Reshaping a helical minibinder against a CheX-like domain

We started from a minibinder of 71 residues, whose two helices lay against a bacterial chemotaxis phosphatase CheX-like domain-containing protein. Every structure and binding effect here was predicted by computation, and none should be taken as an experimental finding.

The target sequence: MAMQGMSYKSEIYKAAAETFEITCFLFPIEEEEVDNQSKEQLLLSNMKSMVEFSGATDGMVILTPSKSLLNAMAGNMLGIDEPNKDEKEEALCEVANIISGNIAPIFSKKGELCYISPPQLFSNGEKSTKNITNSLKETVRIFLDEGAADIEVHYQV

The starting binder: DRDEARELRDVLIAAVAAYRQFKEFMEDALAESAEDEEEREELEGVFREVLRKLRRRIYGLGREYRRLRRR

Modelled complex:
Amino acid sequence: MAMQGMSYKSEIYKAAAETFEITCFLFPIEEEEVDNQSKEQLLLSNMKSMVEFSGATDGMVILTPSKSLLNAMAGNMLGIDEPNKDEKEEALCEVANIISGNIAPIFSKKGELCYISPPQLFSNGEKSTKNITNSLKETVRIFLDEGAADIEVHYQV
Amino acid sequence: DRDEARELRDVLIAAVAAYRQFKEFMEDALAESAEDEEEREELEGVFREVLRKLRRRIYGLGREYRRLRRR
């Protein structure tokens, strides 16, 4: 398998998993470990974040947590049992910043400058992303005890 | 209570680091046994069970941390 570089899915997964573990104290699990009662918790929320990155490669990271995951992220990060909308937005933005800061370097060589934008929040049905000419897309789904998240990365080739 | 919450958060951070180090150990061990699929699957099951127990302990610490912060 070691011909060209691997698919970026593995690196994206590892970067996101690290962020959930270190920042949120939430741990990815194998899909087989998700029980049937928790599958309703896998429904993605309407709250999404987008962060642009630039440098050696231009791109963007879109993070979409499930509702249950968003609650858990905000709860653990802010010390709150029942976070309100503003608290969830704050947590999502913070996680989006950290995940994107860990993902963007995957598309550049070590030591090269990499810049990320402030996160932009948006909802289902809104088009909040620019079209990136000649881009590829990688999507990674992460399952956690508290729910799931989709990490979608667009990058220019 | 601030000192207690801070100490518990430090324990949480250390526990997360230990969890992540153990997961790396597991991945290395599974790679070394990749040639025997049955043995690898059995070992993976044991490691998954250990990780689940560690997660439960960390989640319990997290609940206690949140409780202390509310005070």

On the binder's first helix, L12, V16 and Y19 lay over a target loop bearing F25 and F27, while R20 and K23 reached the target's acidic helix around E18 and E21. The second helix brought R55, I58 and Y59 against F27 too. Its arginines, with R70 just beyond, met the target's E33, D145 and D81. From there we followed one swap at a time, each made in the binder and compared with the best design so far.

We began with R20A. The arginine, on the first helix, rested against the target's E18, E21 and I22 and formed salt bridges with the glutamates. Set against the starting design, the R20A variant was predicted to be a far weaker binder. It could not be placed on the target with confidence. Alanine has neither reach nor charge, so the swap probably removed an anchor on this acidic helix.

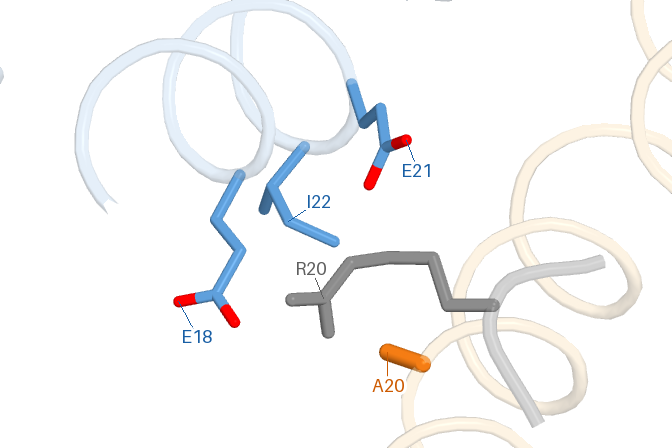
R20A beside the target's E18, E21 and I22, with the old side chain gray, the new one orange and target residues blue. Dashes in these pictures mark polar contacts in a single prediction; the text goes by what most predictions agree on, which may be fewer bonds.

R70N changed an arginine in the binder's tail that paired with the target's D81. In this variant, the modelled interaction was essentially preserved, and the starting design stayed in place. Asparagine still lay against D81, and the binder's R69 picked up the target's G79. The salt bridge seemed dispensable, perhaps because exposed charges are already well served by water.

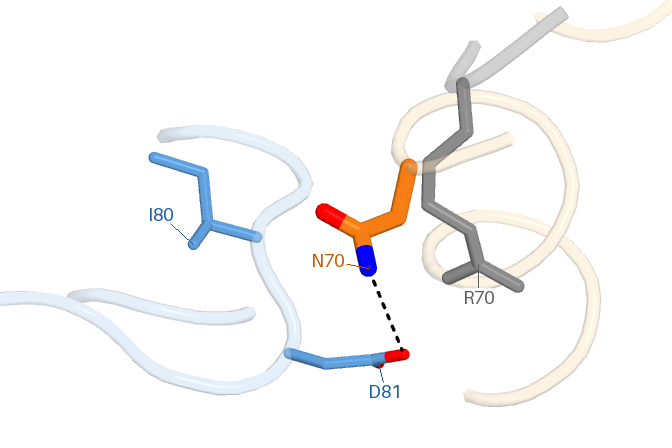
R70N with the target's I80 and D81.

Y65R replaced a second-helix tyrosine that had no consistent contact with the target. The binder carrying it was predicted to outperform the starting design, and it became the best design so far. R65 hydrogen-bonded to the backbone of the target's N76. The binder's Y59 and R63 also engaged the target's E146, although R48 let go of E33. A long hydrogen-bond donor had probably put an idle position to use.

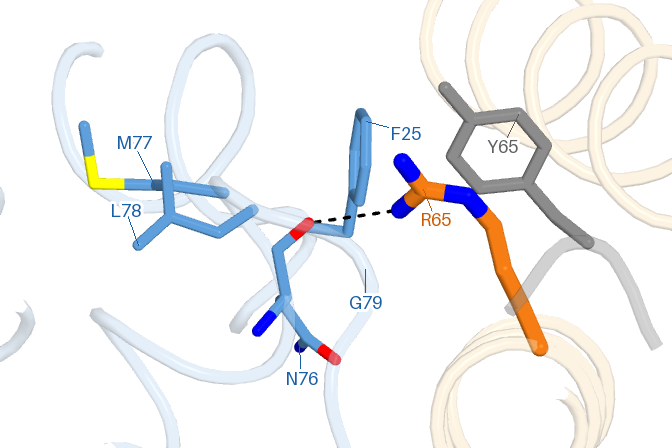
Y65R with the target's F25 and N76 through G79.

With Y65R carried forward, we came to R9L, at a first-helix arginine with no lasting target contact. This swap left predicted affinity about unchanged and was not kept. Leucine reached the target's F25, but the binder's I13 lost its contact with that ring, so one hydrophobic contact may simply have replaced another.

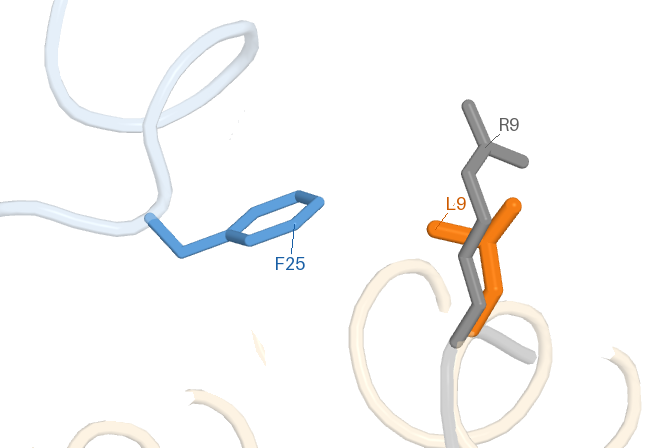
R9L with the target's F25.

Next came R66V, late in the second helix. The arginine lay along the target's G75, N76 and I80, made a backbone-to-backbone hydrogen bond with D81, and paired with E146. Against the best design so far, R66V was a weaker binder in the prediction. The binder shifted, valine settled against the target's N76, L78 and G79, and the distant R20 lost E18. A short, branched side chain apparently could not hold this end in the same place.

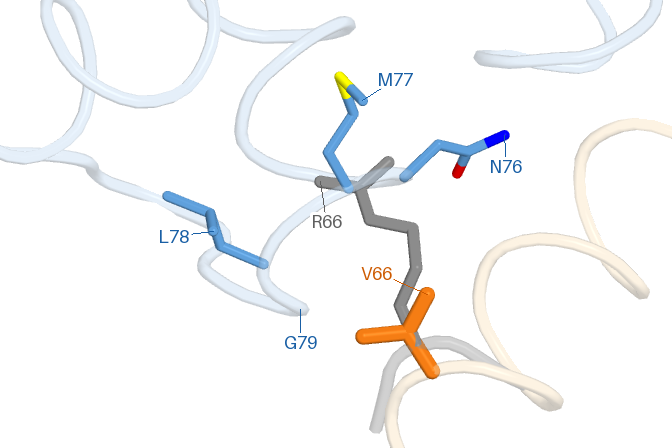
R66V with the target's N76 through G79, the old binder superimposed on the new pose.

G62T concerned a second-helix glycine that only grazed the target's N76. In the G62T variant, the computed interaction was strengthened, making this the best design so far. Threonine nestled against the target's F25 and N76. The binder's Y59 moved from E146 onto L26 and F27, while R55 lost its salt bridge to E33. The likely explanation was that a small side chain filled space glycine had left empty. All subsequent variants were built on G62T/Y65R.

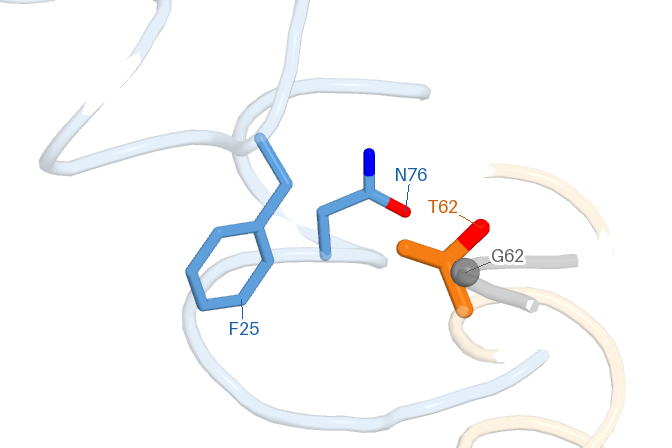
G62T with the target's F25 and N76.

Y59D altered a second-helix tyrosine that now lay against the target's L26, F27 and D145, hydrogen-bonding to D145 and the F27 backbone. This binder was predicted to fall far short of the best design so far. Aspartate sat close to the target's E146, and the binder's T62 lost F25. Repulsion between like charges was the probable cause.

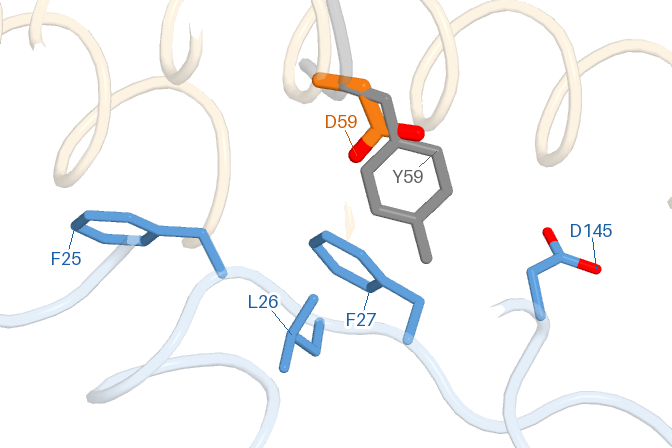
Y59D with the target's F25, L26, F27 and D145.

Y59R put a positive charge in place of that same tyrosine. It kept predicted affinity roughly where it was, and we stayed with tyrosine. Arginine only brushed the target's D145. Since the ring's contacts could go at little cost, aspartate's trouble looked more like a matter of charge than of lost packing.

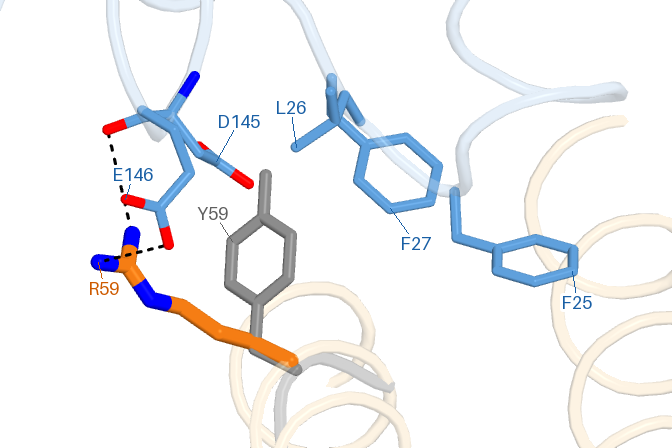
Y59R with the target's F25 through F27, D145 and E146.

R48N took us earlier in the second helix, to an arginine that by now only skimmed the target's E30. Compared with the best design so far, this variant was expected to be a far weaker binder. Asparagine found no regular partner, and at the binder's far end R71 lost its salt bridge with the target's E87. The local contacts did not explain so large an effect.

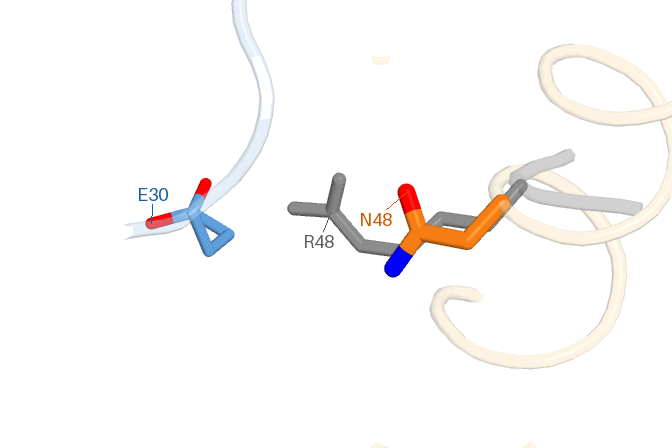
R48N with the target's E30.

R48E reversed the charge of that same lightly engaged arginine. In this variant, the modelled interaction was greatly weakened, and no reliable binding arrangement emerged. Both swaps removed a positive charge facing an acidic stretch of the target, so longer-range attraction may have mattered, though the contacts could not establish that.

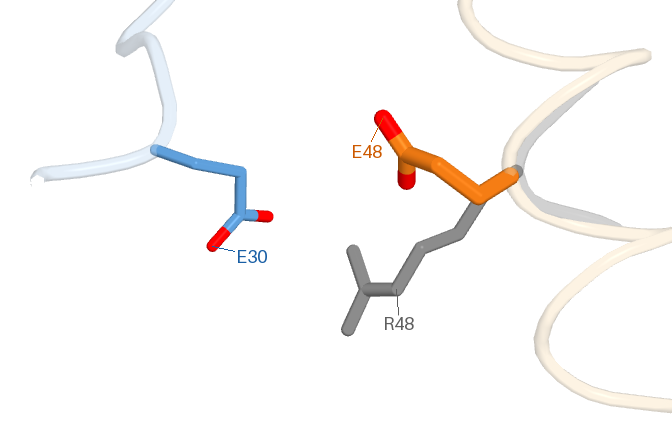
R48E with the target's E30, the variant superimposed on the earlier design's pose.

V16K changed a first-helix valine seated against the target's F25 and F27. The binder carrying it was predicted to underperform the best design so far by a wide margin. Its position on the target became uncertain. Lysine would bring a long, charged side chain between aromatic rings, where it probably found neither room nor a partner for its charge.

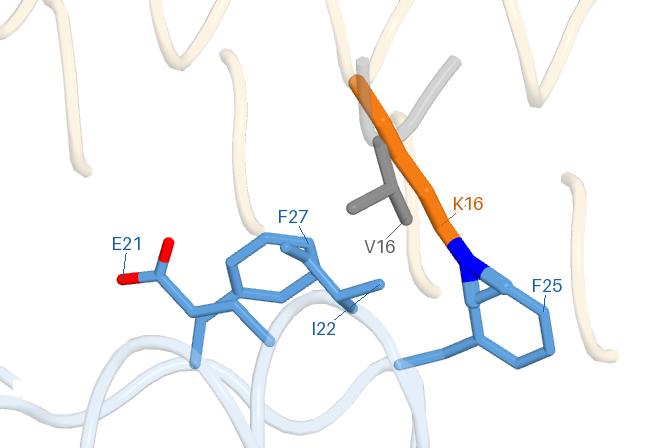
V16K with the target's E21, I22, F25 and F27.

R70Y returned to the tail arginine, which leaned on the target's D81 and formed a salt bridge with it. The swap lowered predicted affinity. Tyrosine hardly met D81, the binder's R66 took over the salt bridge, and R65 slipped off the target's G79. Asparagine had been tolerated here before, so the bulky ring's poor fit was a likelier cause than the missing charge.

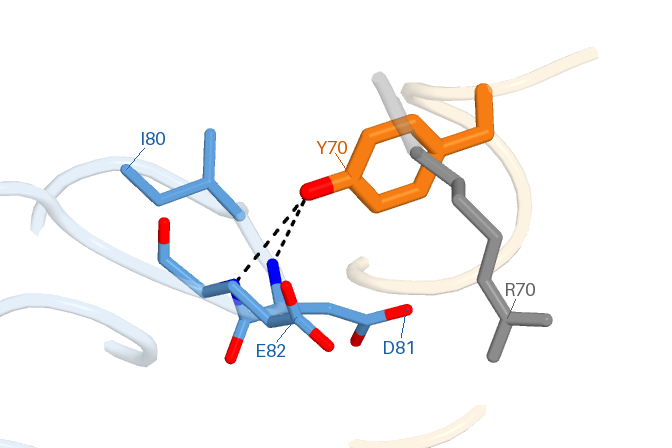
R70Y with the target's I80, D81 and E82.

Y59N revisited the tyrosine lying on the target's L26, F27 and D145. Set against the best design so far, this variant was predicted to be a roughly equivalent binder, and it was not adopted. Asparagine kept a hydrogen bond to D145, and the binder's R55 regained E33 while T62 lost F25. Asparagine is nearly aspartate's shape but neutral, which strengthened the case that negative charge had been the problem.

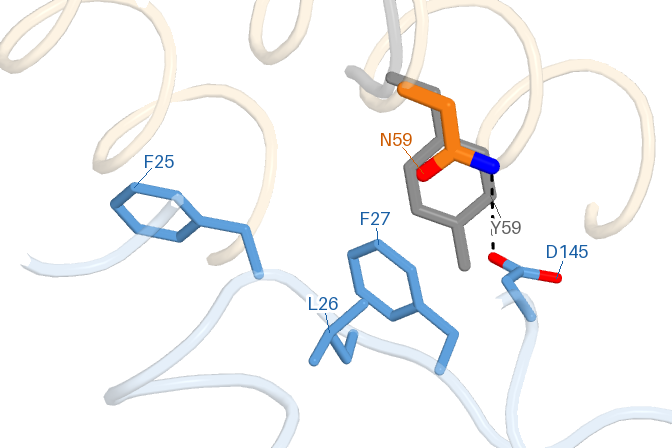
Y59N with the target's F25, L26, F27 and D145.

R65K exchanged one basic residue for another, where arginine bonded to the target's N76 backbone and rested on G79. In the R65K variant, the computed interaction was sharply weakened. Lysine made only glancing contact with either residue, and the neighbouring R66 lost its hydrogen bonds to the target's I80 and D81 backbone. Charge alone evidently was not enough, and arginine's longer reach and flat guanidinium group probably suited this surface.

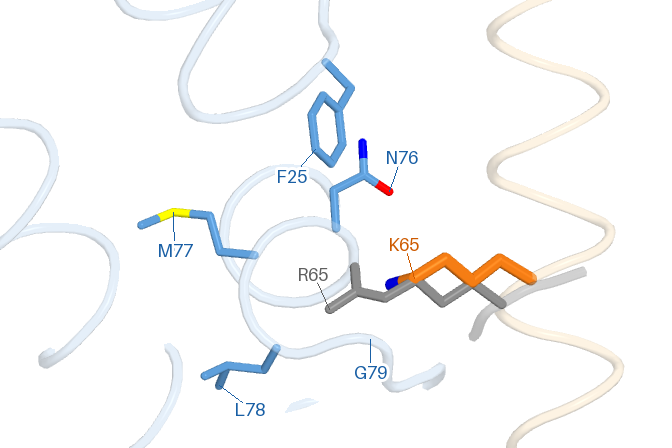
R65K with the target's F25 and N76 through G79.

R55E reversed the charge of a second-helix arginine lying against the target's F27. This binder underperformed the best design so far in the prediction. Glutamate still lay against F27, so lost packing did not account for it. The arginine had earlier paired with the target's E33 and D145, suggesting that this acidic neighbourhood disfavoured another negative charge.

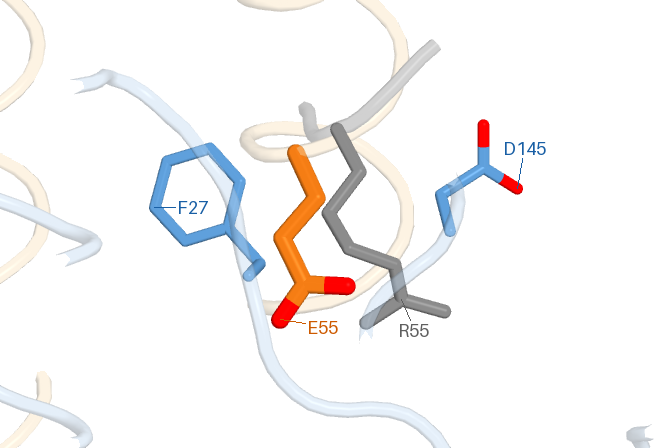
R55E with the target's F27 and D145.

R66L replaced the arginine that now stretched over the target's G75, G79, I80 and D81, hydrogen-bonding to the I80 and D81 backbone. Expected affinity dropped with this swap. Leucine kept contact with G79, I80 and D81 but made no such bonds, and the binder's Y59 came away from the target's L26 and F27. As with valine, hydrophobic contact seemed a poor substitute for a long polar side chain.

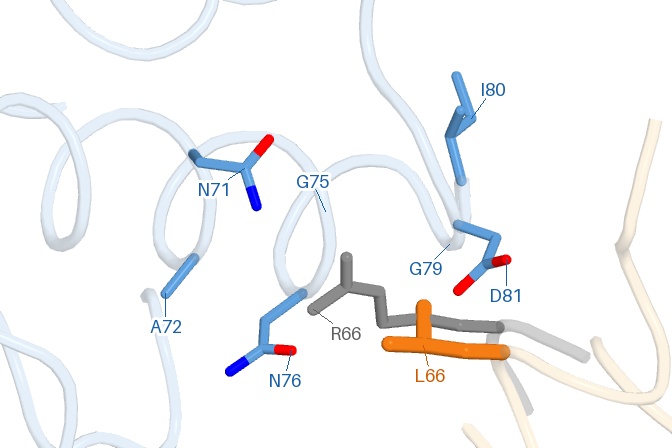
R66L with nearby target residues, including G75, G79, I80 and D81.

V16M put methionine in place of the valine against the target's F25 and F27. Relative to the best design so far, this variant was predicted to be a much weaker binder. No trustworthy placement was found for it. Methionine is hydrophobic and uncharged, yet it fared as poorly as lysine, which pointed to size and shape as the likely constraint.

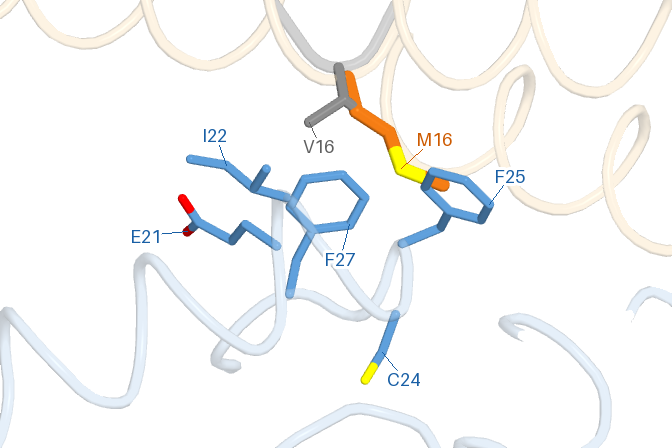
V16M with the target's E21, I22, C24, F25 and F27, the variant superimposed on the earlier design's pose.

I13R changed a first-helix isoleucine that rested on the target's F25. In this variant, the predicted interaction was weakened. Arginine still touched F25, while the binder's Y59 lost the target's L26. A compact hydrophobic residue perhaps sat better on the ring, but these small contact changes left the reason uncertain.

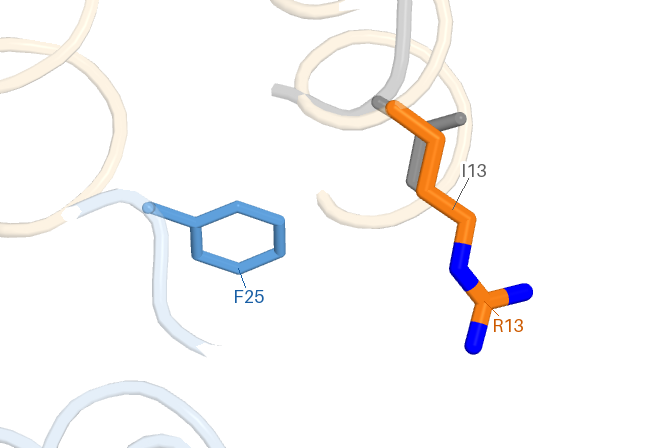
I13R with the target's F25.

The best design overall was therefore G62T/Y65R. It was predicted to bind far better than the starting design, with a confidently modelled interface.

Its sequence: DRDEARELRDVLIAAVAAYRQFKEFMEDALAESAEDEEEREELEGVFREVLRKLRRRIYGLTRERRRLRRR

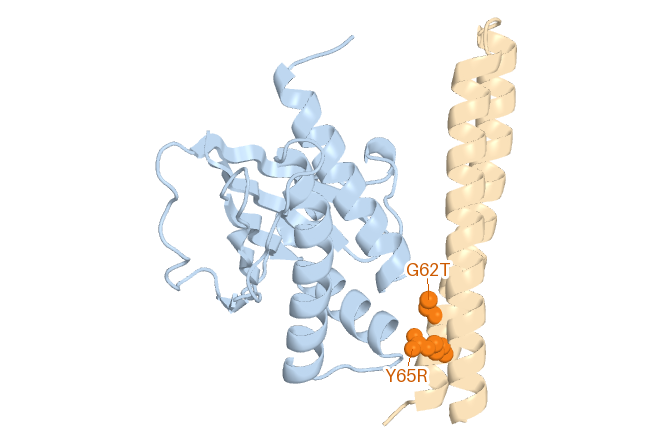
The whole final complex, with the target pale blue, the binder pale orange and the G62T/Y65R side chains as orange spheres.

So what did this target want? The predictions favored a close hydrophobic fit over its F25 and F27, supplied by the binder's L12, I13, V16, Y19 and I58, of which only I13 and V16 were varied. They preferred compact valine at 16, isoleucine over arginine at 13, and threonine over glycine at 62, beside the target's F25 and N76.

Around that centre, the predictions favored arginines: at 20 for the target's E18 and E21, at 65 and 66 for the exposed backbone from N76 to D81, and at 48 and 55, although their contacts explained less. Position 59 accepted tyrosine, arginine or asparagine, position 70 arginine or asparagine, and position 9 arginine or leucine. The choices they argued against were acidic residues at 48, 55 or 59, long side chains at 16, valine or leucine at 66, tyrosine at 70, and lysine as a stand-in for arginine at 65.